# Exploring side-chain replacements in a thioesterase minibinder

The target was a thioesterase from Bacillales.

Target sequence: MFDLDVLSYFRFVSPARVRFAETDANGHMNHVSVVIYMEQARCDYLSALDLFSMEQMARAGKTFVLARQAIDYKSQAYFNDTVDTYARVSRYGRSSLDIDYVLINRQSRSVIATATSTLVYFDTHTQKSTPLPDDLRERVEQLDASYPPISL

Starting minibinder sequence: GWLTKAELLEVLDEIEEELEANPEEPGAEEDIELVREAKEYVRERYDDDDLVRMPVGGLRSGKSVRFFLQLLPR

The predicted pose of the binder on its target:
Amino acid sequence: MFDLDVLSYFRFVSPARVRFAETDANGHMNHVSVVIYMEQARCDYLSALDLFSMEQMARAGKTFVLARQAIDYKSQAYFNDTVDTYARVSRYGRSSLDIDYVLINRQSRSVIATATSTLVYFDTHTQKSTPLPDDLRERVEQLDASYPPISL
Amino acid sequence: GWLTKAELLEVLDEIEEELEANPEEPGAEEDIELVREAKEYVRERYDDDDLVRMPVGGLRSGKSVRFFLQLLPR
Repeated sequence: MFDLDVLSYFRFVSPARVRFAETDANGHMNHVSVVIYMEQARCDYLSALDLFSMEQMARAGKTFVLARQAIDYKSQAYFNDTVDTYARVSRYGRSSLDIDYVLINRQSRSVIATATSTLVYFDTHTQKSTPLPDDLRERVEQLDASYPPISL
Repeated sequence: GWLTKAELLEVLDEIEEELEANPEEPGAEEDIELVREAKEYVRERYDDDDLVRMPVGGLRSGKSVRFFLQLLPR
């Protein structure tokens, strides 16, 4: 059984409401929506770190590229449920990082999915991976600290 | 905090040793197996220079190890 106390490790959350178009004939949220909500949470998180905007990407010539993603589906969500996607950076390498996700149905408090994404920092001019910014870990810590602890 | 791979493995070794020294504790055998799984995952999947983010207070118990394992990719 998944223990929700793990949410004490997370600070960032990105809510989404399940839209009717995202449900199947059984009323269940499509598994693809999990990927969409993860992408939105990732983009919001990177934007808060000043690492994702149309202007920043055009100016810097560097961007994160999704290299790998693993998702464990745990339970269903339904039309009009609110899905809270919790995200945290869990690992730094030289040119890559991992983000962990937990997707929670706000209404039922059930775990919809858990996941990990691996992102590679990529220089669009050289077409090669490039080292993460030197201050990124500090920026992540400061951003996470700006959010209140998650109430369980 | 953040730990290097070596520091993380050292913490997991300490937890394993404590569990092995107290085998009568409820769930000790299961917790030992979880710690060993975590060590194997870390050895196989992380690079020596990786920094791994730990929960506040670090991995101090089988519950913390279970949380760490719950977040690892399957």

All structures and outcomes described here were computed rather than measured, so they are plausible but unverified predictions.

## 1. Leu71 to Asn

Replacing Leu71 with Asn, in the binder's third helix, greatly reduced predicted binding. In the starting design, which served as the parent, the leucine rested against the target's Val6 and Phe10. The variant could not be placed reliably on the target. Asparagine is close to leucine in size, but its amide needs hydrogen-bond partners that these hydrophobic side chains cannot supply, which probably explains the loss. The parent was kept.

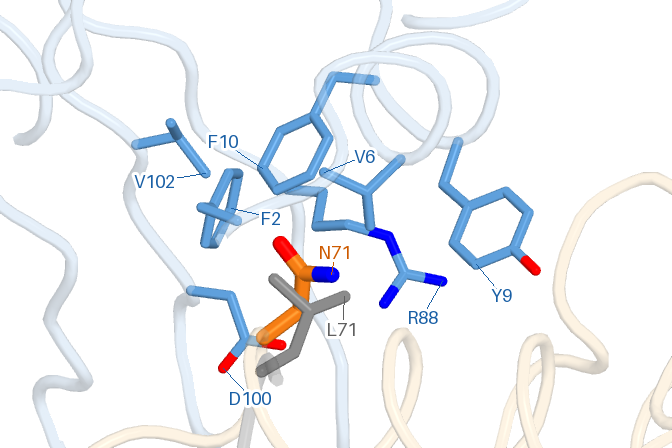
Binder Leu71 to Asn, overlaid on the parent's pose, with the old side chain in gray, the new one in orange and target residues, including Val6, Tyr9 and Phe10, in blue. Only one of the repeated predictions is pictured each time, with dashes for its possible hydrogen bonds; the text follows the consensus of the predictions, so the two can differ.

## 2. Arg53 to Thr and Gln70 to Asn

This variant combined Arg53 to Thr in the binder's strand with Gln70 to Asn in its third helix, and the predicted effect was strongly negative. Arg53 had formed a salt bridge with target Asp144, a hydrogen bond to the backbone of target Val89 and a backbone pairing with target Ser90, despite the like charge of target Arg88 nearby. Gln70 had touched target Phe2 and hydrogen-bonded to the backbone of target Asp3.

No dependable complex emerged, and the pair was dropped. The shorter side chains may have fallen short of their partners, but the blame cannot be divided between them.

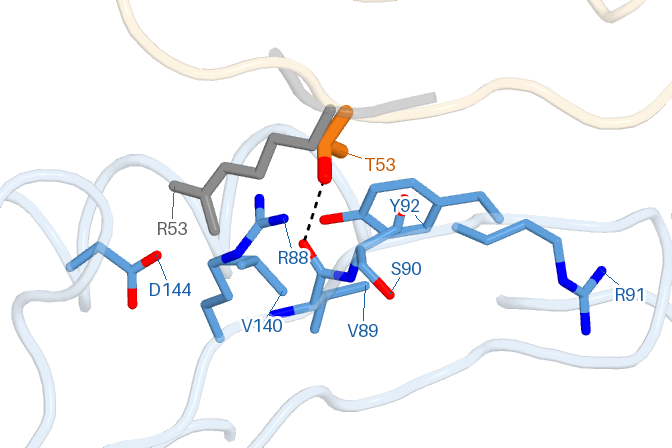
Binder Arg53 to Thr, with target residues including Arg88, Val89, Ser90 and Asp144.

## 3. Trp2 to Arg

Predicted binding fell sharply with Trp2 to Arg, in the loop at the binder's N-terminus. The tryptophan had lain against the target's Tyr92 and Arg137 and formed a hydrogen bond with its Glu141. With arginine, the binder's position became uncertain. Although arginine could in principle pair with the glutamate, it lacks an aromatic ring and would bring positive charge close to target Arg137, both plausible costs. Trp2 stayed in the parent.

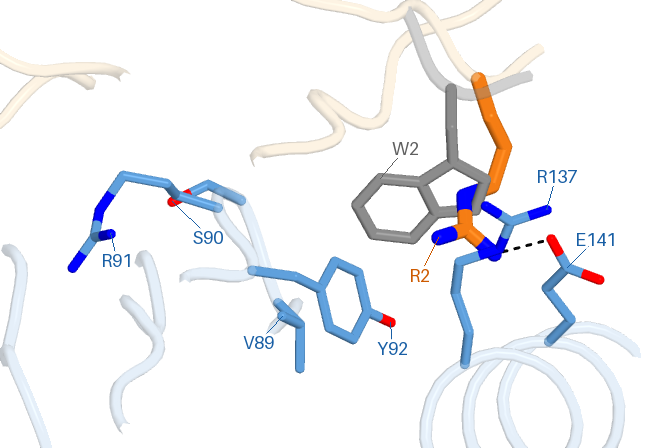
Binder Trp2 to Arg beside target Tyr92, Arg137 and Glu141.

## 4. Phe67 to Pro

Changing Phe67 to Pro in the binder's third helix improved predicted binding, and this variant became the parent. Phenylalanine had contacted the target's Asp3, Asp5, Val6 and Tyr9. Proline kept all but Tyr9, which now met the binder's Phe68 through packing and a backbone hydrogen bond. Farther away, binder Trp2 gained contact with target Val140, while binder Leu51 lost target Arg137 and binder Arg53 lost its bond to target Val89.

Proline often disrupts helices, but here its compact ring may have let the neighboring backbone settle closer to the target.

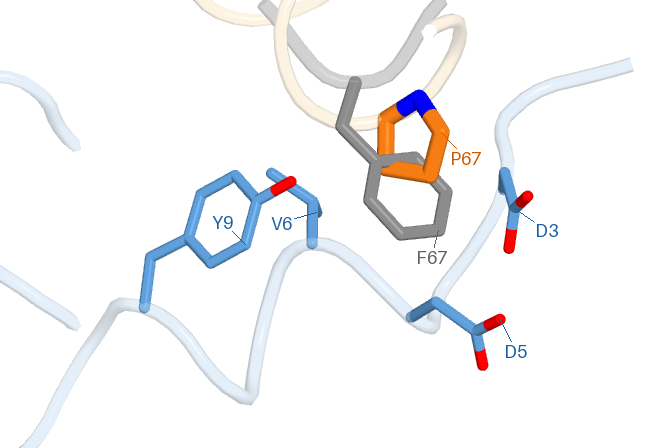
Binder Phe67 to Pro, with target Asp3, Asp5, Val6 and Tyr9.

## 5. Val52 to Gln

Val52 to Gln, in the binder's strand, had a large negative predicted effect and was not kept. The valine had only grazed target Ser90 and Arg91, so its contacts do not explain why the variant lacked a reliable binding pose. One possibility is that valine, whose branched side chain favors strands, helped hold binder Leu51 and Arg53 in position to pair with the target's backbone.

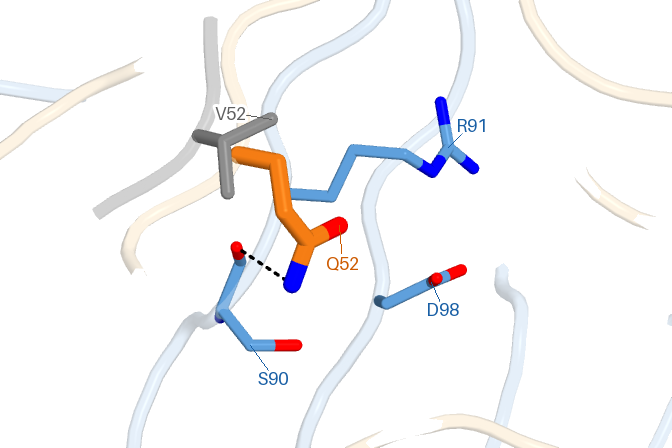
Binder Val52 to Gln near target Ser90, Arg91 and Asp98.

## 6. Tyr46 to Gly

With Tyr46 to Gly, in the loop after the binder's second helix, predicted binding was much reduced. The tyrosine had leaned against target Arg91, and aromatic rings are good partners for arginine's flat, charged end. Glycine removed that surface and probably loosened the loop as well. No trustworthy arrangement of the two proteins was found, so the parent stood.

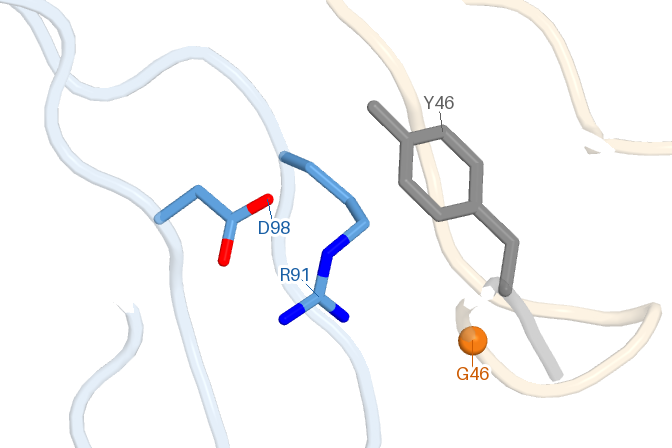
Binder Tyr46 to Gly, superimposed on the parent's pose, with target Arg91 and Asp98.

## 7. Asp50 to Arg

The replacement Asp50 to Arg, in the loop just before the binder's strand, severely reduced predicted binding. Aspartate had nestled against target Arg91 and formed a salt bridge with it. Reversing the charge presumably turned that attraction into repulsion, although the variant's placement was too uncertain to show this directly. Asp50 was retained.

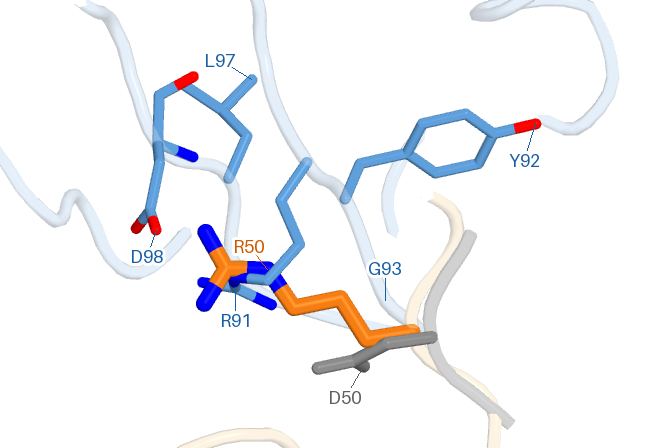
Binder Asp50 to Arg, laid over the parent's pose, near target Arg91, Tyr92 and Gly93.

## 8. Tyr46 to Met

The predicted effect of Tyr46 to Met, in the same binder loop, was negative, though less so than that of glycine. Methionine made no consistent contact with the target, where tyrosine had met target Arg91. Binder Gln70 gained packing against target Asp3, but binder Trp2 and Arg45 lost theirs against target Val140 and Arg68, respectively, and binder Phe68 lost its hydrogen bond to target Tyr9. A flexible hydrophobic chain seemed only a partial substitute for the ring, and the variant was set aside.

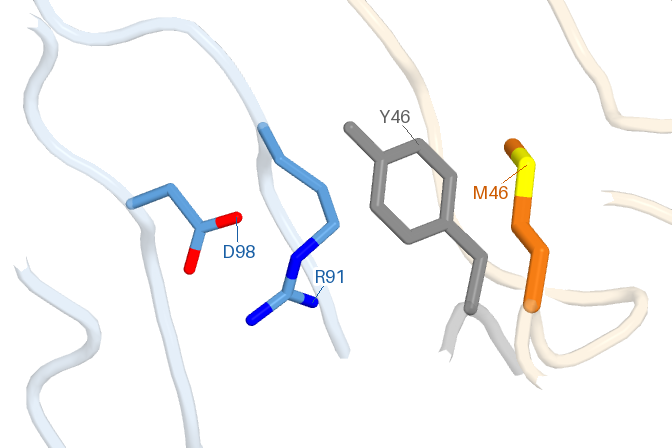
Binder Tyr46 to Met, with target Arg91 and Asp98.

## 9. Pro55 to Ile

Pro55 to Ile, in the loop following the binder's strand, lowered predicted binding by a wide margin. Proline had sat against target Tyr9, whereas the variant had no well-defined docking position. Isoleucine is also hydrophobic, so the loss more likely reflected shape: proline fits well against aromatic rings and restricts the backbone around it. The parent kept its proline.

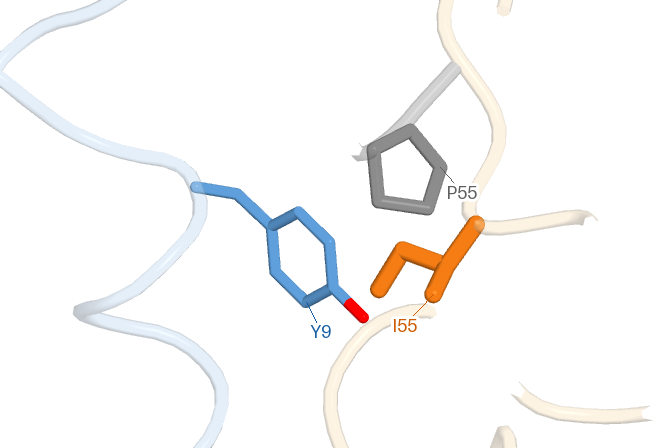
Binder Pro55 to Ile beside target Tyr9.

## 10. Met54 to Glu and Gln70 to His

Together, Met54 to Glu just after the binder's strand and Gln70 to His in its third helix left predicted binding essentially unchanged. Binder position 54 only brushed target Arg88 with either side chain. Histidine preserved glutamine's contacts with target Phe2 and Asp3, adding packing against Asp3 and a hydrogen bond to the backbone of target Met1.

Meanwhile, binder Trp2, Arg45 and Pro73 lost their packing against target Val140, Arg68 and Thr116, respectively. Gains and losses may have canceled out, and neither replacement was carried forward.

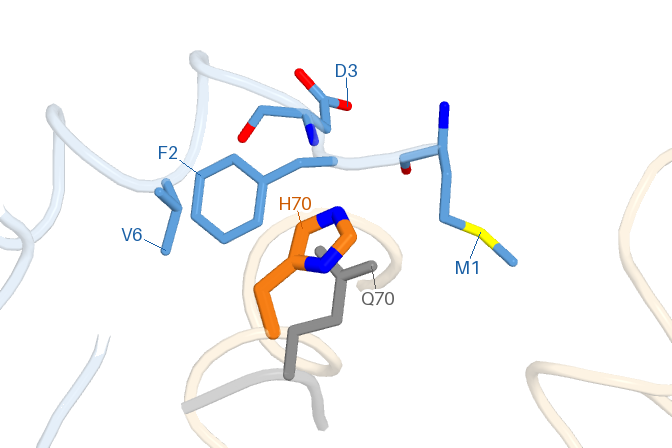
Binder Gln70 to His, with target Met1, Phe2, Asp3 and Val6.

## 11. Leu51 to Met and Leu59 to Ile

Pairing Leu51 to Met in the binder's strand with Leu59 to Ile in the following loop had a positive predicted effect, and both entered the parent. Like leucine, methionine lay against target Tyr92 and shared a backbone hydrogen bond with it. Binder position 59 had no lasting target contact before or after. The only gain was packing between binder Gln70 and target Asp3, so the contacts explain little, and neither replacement can be credited alone.

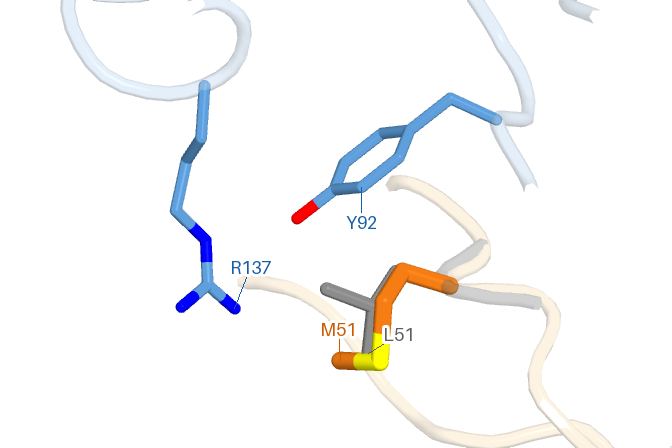
Binder Leu51 to Met near target Tyr92 and Arg137.

## 12. Trp2 to Tyr

Predicted binding improved with Trp2 to Tyr in the binder's N-terminal loop, making this variant the parent. Tyrosine reproduced tryptophan's packing against target Tyr92 and Arg137 and its hydrogen bond to target Glu141. Binder Arg53 regained its bond to the backbone of target Val89 and added a salt bridge with target Glu141, while binder Met51 stopped packing against target Tyr92.

The smaller ring may have left Arg53 more room. Taken with the earlier Trp2 to Arg result, this suggested a preference for an uncharged aromatic side chain that can donate a hydrogen bond.

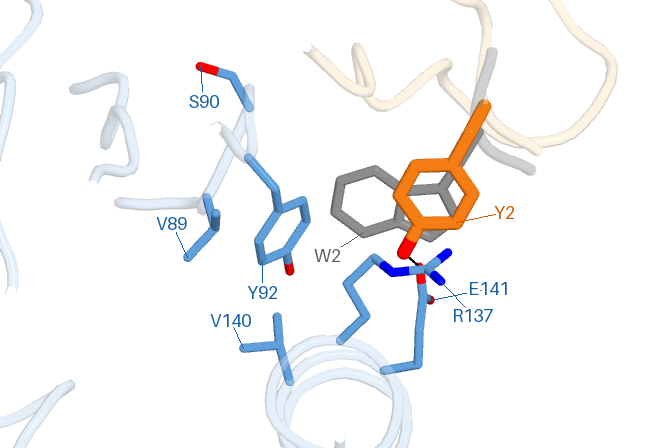
Binder Trp2 to Tyr, with target residues including Val89, Tyr92, Arg137 and Glu141.

## 13. Arg66 to Leu and Pro73 to Ser

A variant carrying Arg66 to Leu in the binder's third helix and Pro73 to Ser in its C-terminal tail showed reduced predicted binding. Arg66 had only skimmed target Met1 and Asp3, while Pro73 had rested on target Ala70 and Thr116. Neither new residue held a steady contact. Losing proline's rigid, nonpolar ring is a plausible cause, but so is removing a positive charge near the target's acidic N-terminal segment. Both replacements were discarded.

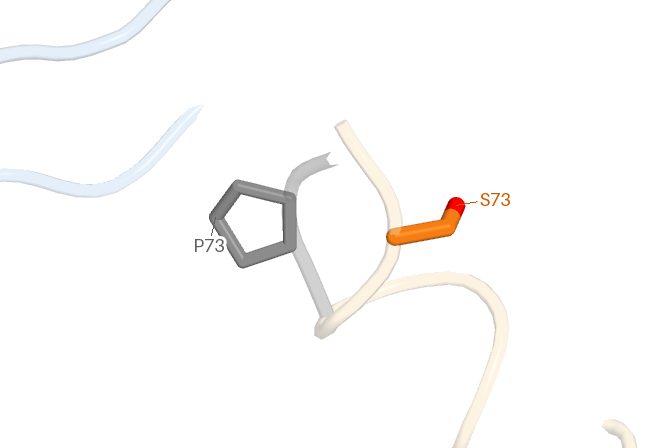
Binder Pro73 to Ser, with the parent overlaid on the variant's pose and no target residue close enough to be drawn.

## 14. Asp50 to Tyr

Changing the binder's loop residue Asp50 to Tyr had a strongly negative predicted effect. Tyrosine still touched target Arg91 and also reached target Gly93, but the salt bridge was gone. Binder Tyr46 lost its packing against Arg91 too, and binder Arg45 parted from target Arg68.

New contacts elsewhere, including binder Tyr2 with target Glu141 and binder Pro73 with target Ser90, did not compensate. As with Asp50 to Arg, the result suggested that negative charge mattered more here than added surface. The aspartate stayed.

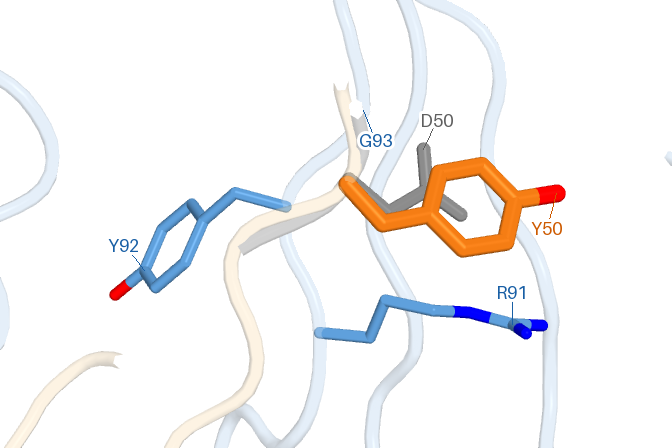
Binder Asp50 to Tyr, with target Arg91, Tyr92 and Gly93.

## 15. Tyr46 to Arg

Tyr46 to Arg, in the loop after the binder's second helix, greatly reduced predicted binding and was rejected. It exchanged the ring that had lain against target Arg91 for a side chain likely to repel that residue, and no convincing complex was obtained. Glycine, methionine and arginine had all fared worse than tyrosine, with methionine losing least, consistent with a need for uncharged bulk and preferably a ring.

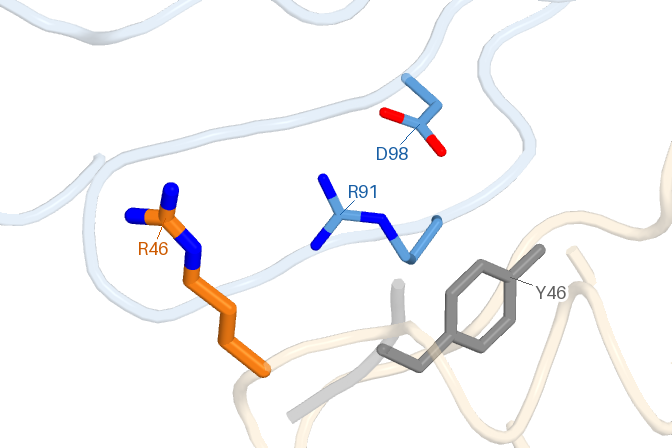
Binder Tyr46 to Arg, overlaid on the parent's pose, with target Arg91 and Asp98.

## 16. Arg74 to His

At the binder's C-terminus, Arg74 to His left predicted binding about the same. Arginine had made only glancing contact with target Asp72, whereas histidine formed hydrogen bonds with it, including through the backbone. Such bonds at a mobile chain end compete with water, which may be why they brought no clear benefit. The parent kept Arg74.

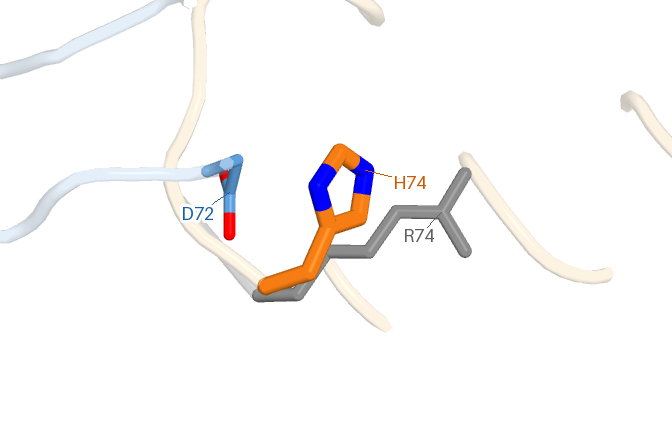
Binder Arg74 to His beside target Asp72.

## 17. Arg45 to Glu

The predicted effect of Arg45 to Glu, in the binder's second helix, was roughly neutral. Arginine had lain against target Arg68 despite their like charges. Glutamate offered the complementary charge, yet made no stable target contact. Binder Tyr41 met Arg68 instead and binder Arg74 formed a salt bridge with target Asp72, while binder Pro73 lost target Ala70 and Thr116. These shifts may have offset one another, and the replacement was not adopted.

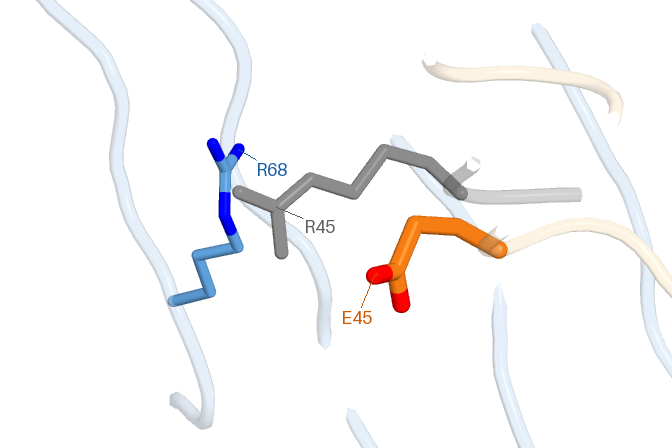
Binder Arg45 to Glu near target Arg68.

## 18. Pro55 to Ile and Pro73 to Thr

Combining Pro55 to Ile with Pro73 to Thr, both in binder loops, sharply reduced predicted binding, so the parent was retained. Pro55 had contacted target Tyr9, and Pro73 target Ala70 and Thr116. Without them, the binder could not be positioned with confidence. Pro55 to Ile had already caused a large loss in an earlier parent and could account for this one, leaving the threonine's effect unknown.

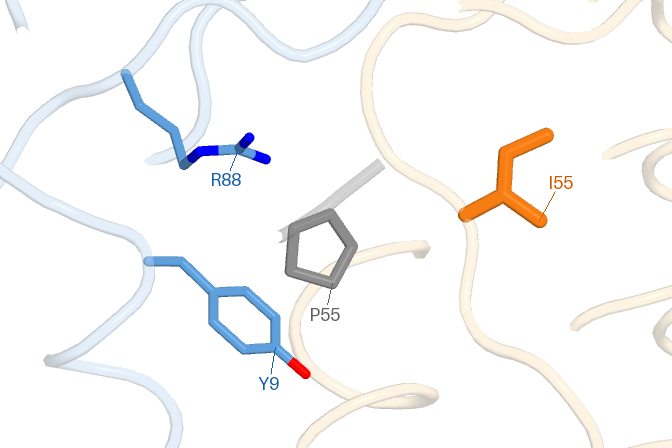
Binder Pro55 to Ile, superimposed on the parent's pose, with target Tyr9 and Arg88.

## The resulting design

Variant 12 was the best design overall. It carried Trp2 to Tyr, Leu51 to Met, Leu59 to Ile and Phe67 to Pro. Its interface was modeled with confidence, and its predicted binding was greatly improved over the start.

Final sequence: GYLTKAELLEVLDEIEEELEANPEEPGAEEDIELVREAKEYVRERYDDDDMVRMPVGGIRSGKSVRPFLQLLPR

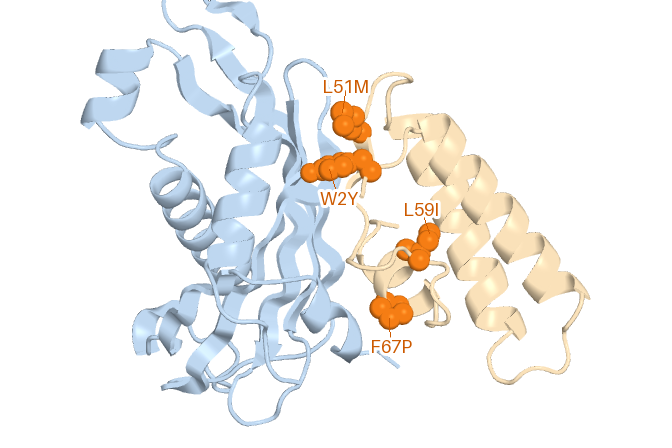
The whole final complex, with the target in pale blue, the binder in pale orange and the side chains that differ from the start as orange spheres.

## What the predictions favor against this target

Along the target's strand from Val89 to Tyr92, the predictions favored backbone pairing through binder positions 51 and 53, with valine between them. Target Arg91 was best served by a ring at binder position 46 and a negative charge at 50. Binder position 2 suited a hydrogen-bonding aromatic, tyrosine more than tryptophan, and in the best design binder Arg53 reached target Glu141 and Asp144.

Around the target's Val6, Tyr9 and Phe10, the predictions favored nonpolar binder residues of fitting shape: leucine at 71 and proline at 55 and 67, with Phe68 also meeting Tyr9. Binder position 70 could hydrogen-bond to the target's N-terminal backbone as glutamine or histidine. Binder Pro73 appeared worth keeping, though it was never replaced alone, while positions 45 and 74 tolerated the changes tried.

The predictions argued against arginine at binder positions 2, 46 and 50, each next to a target arginine. They also disfavored polar amides at 52 and 71, isoleucine at 55, and giving up the ring at 46 or the salt bridge at 50, even in exchange for new contacts elsewhere.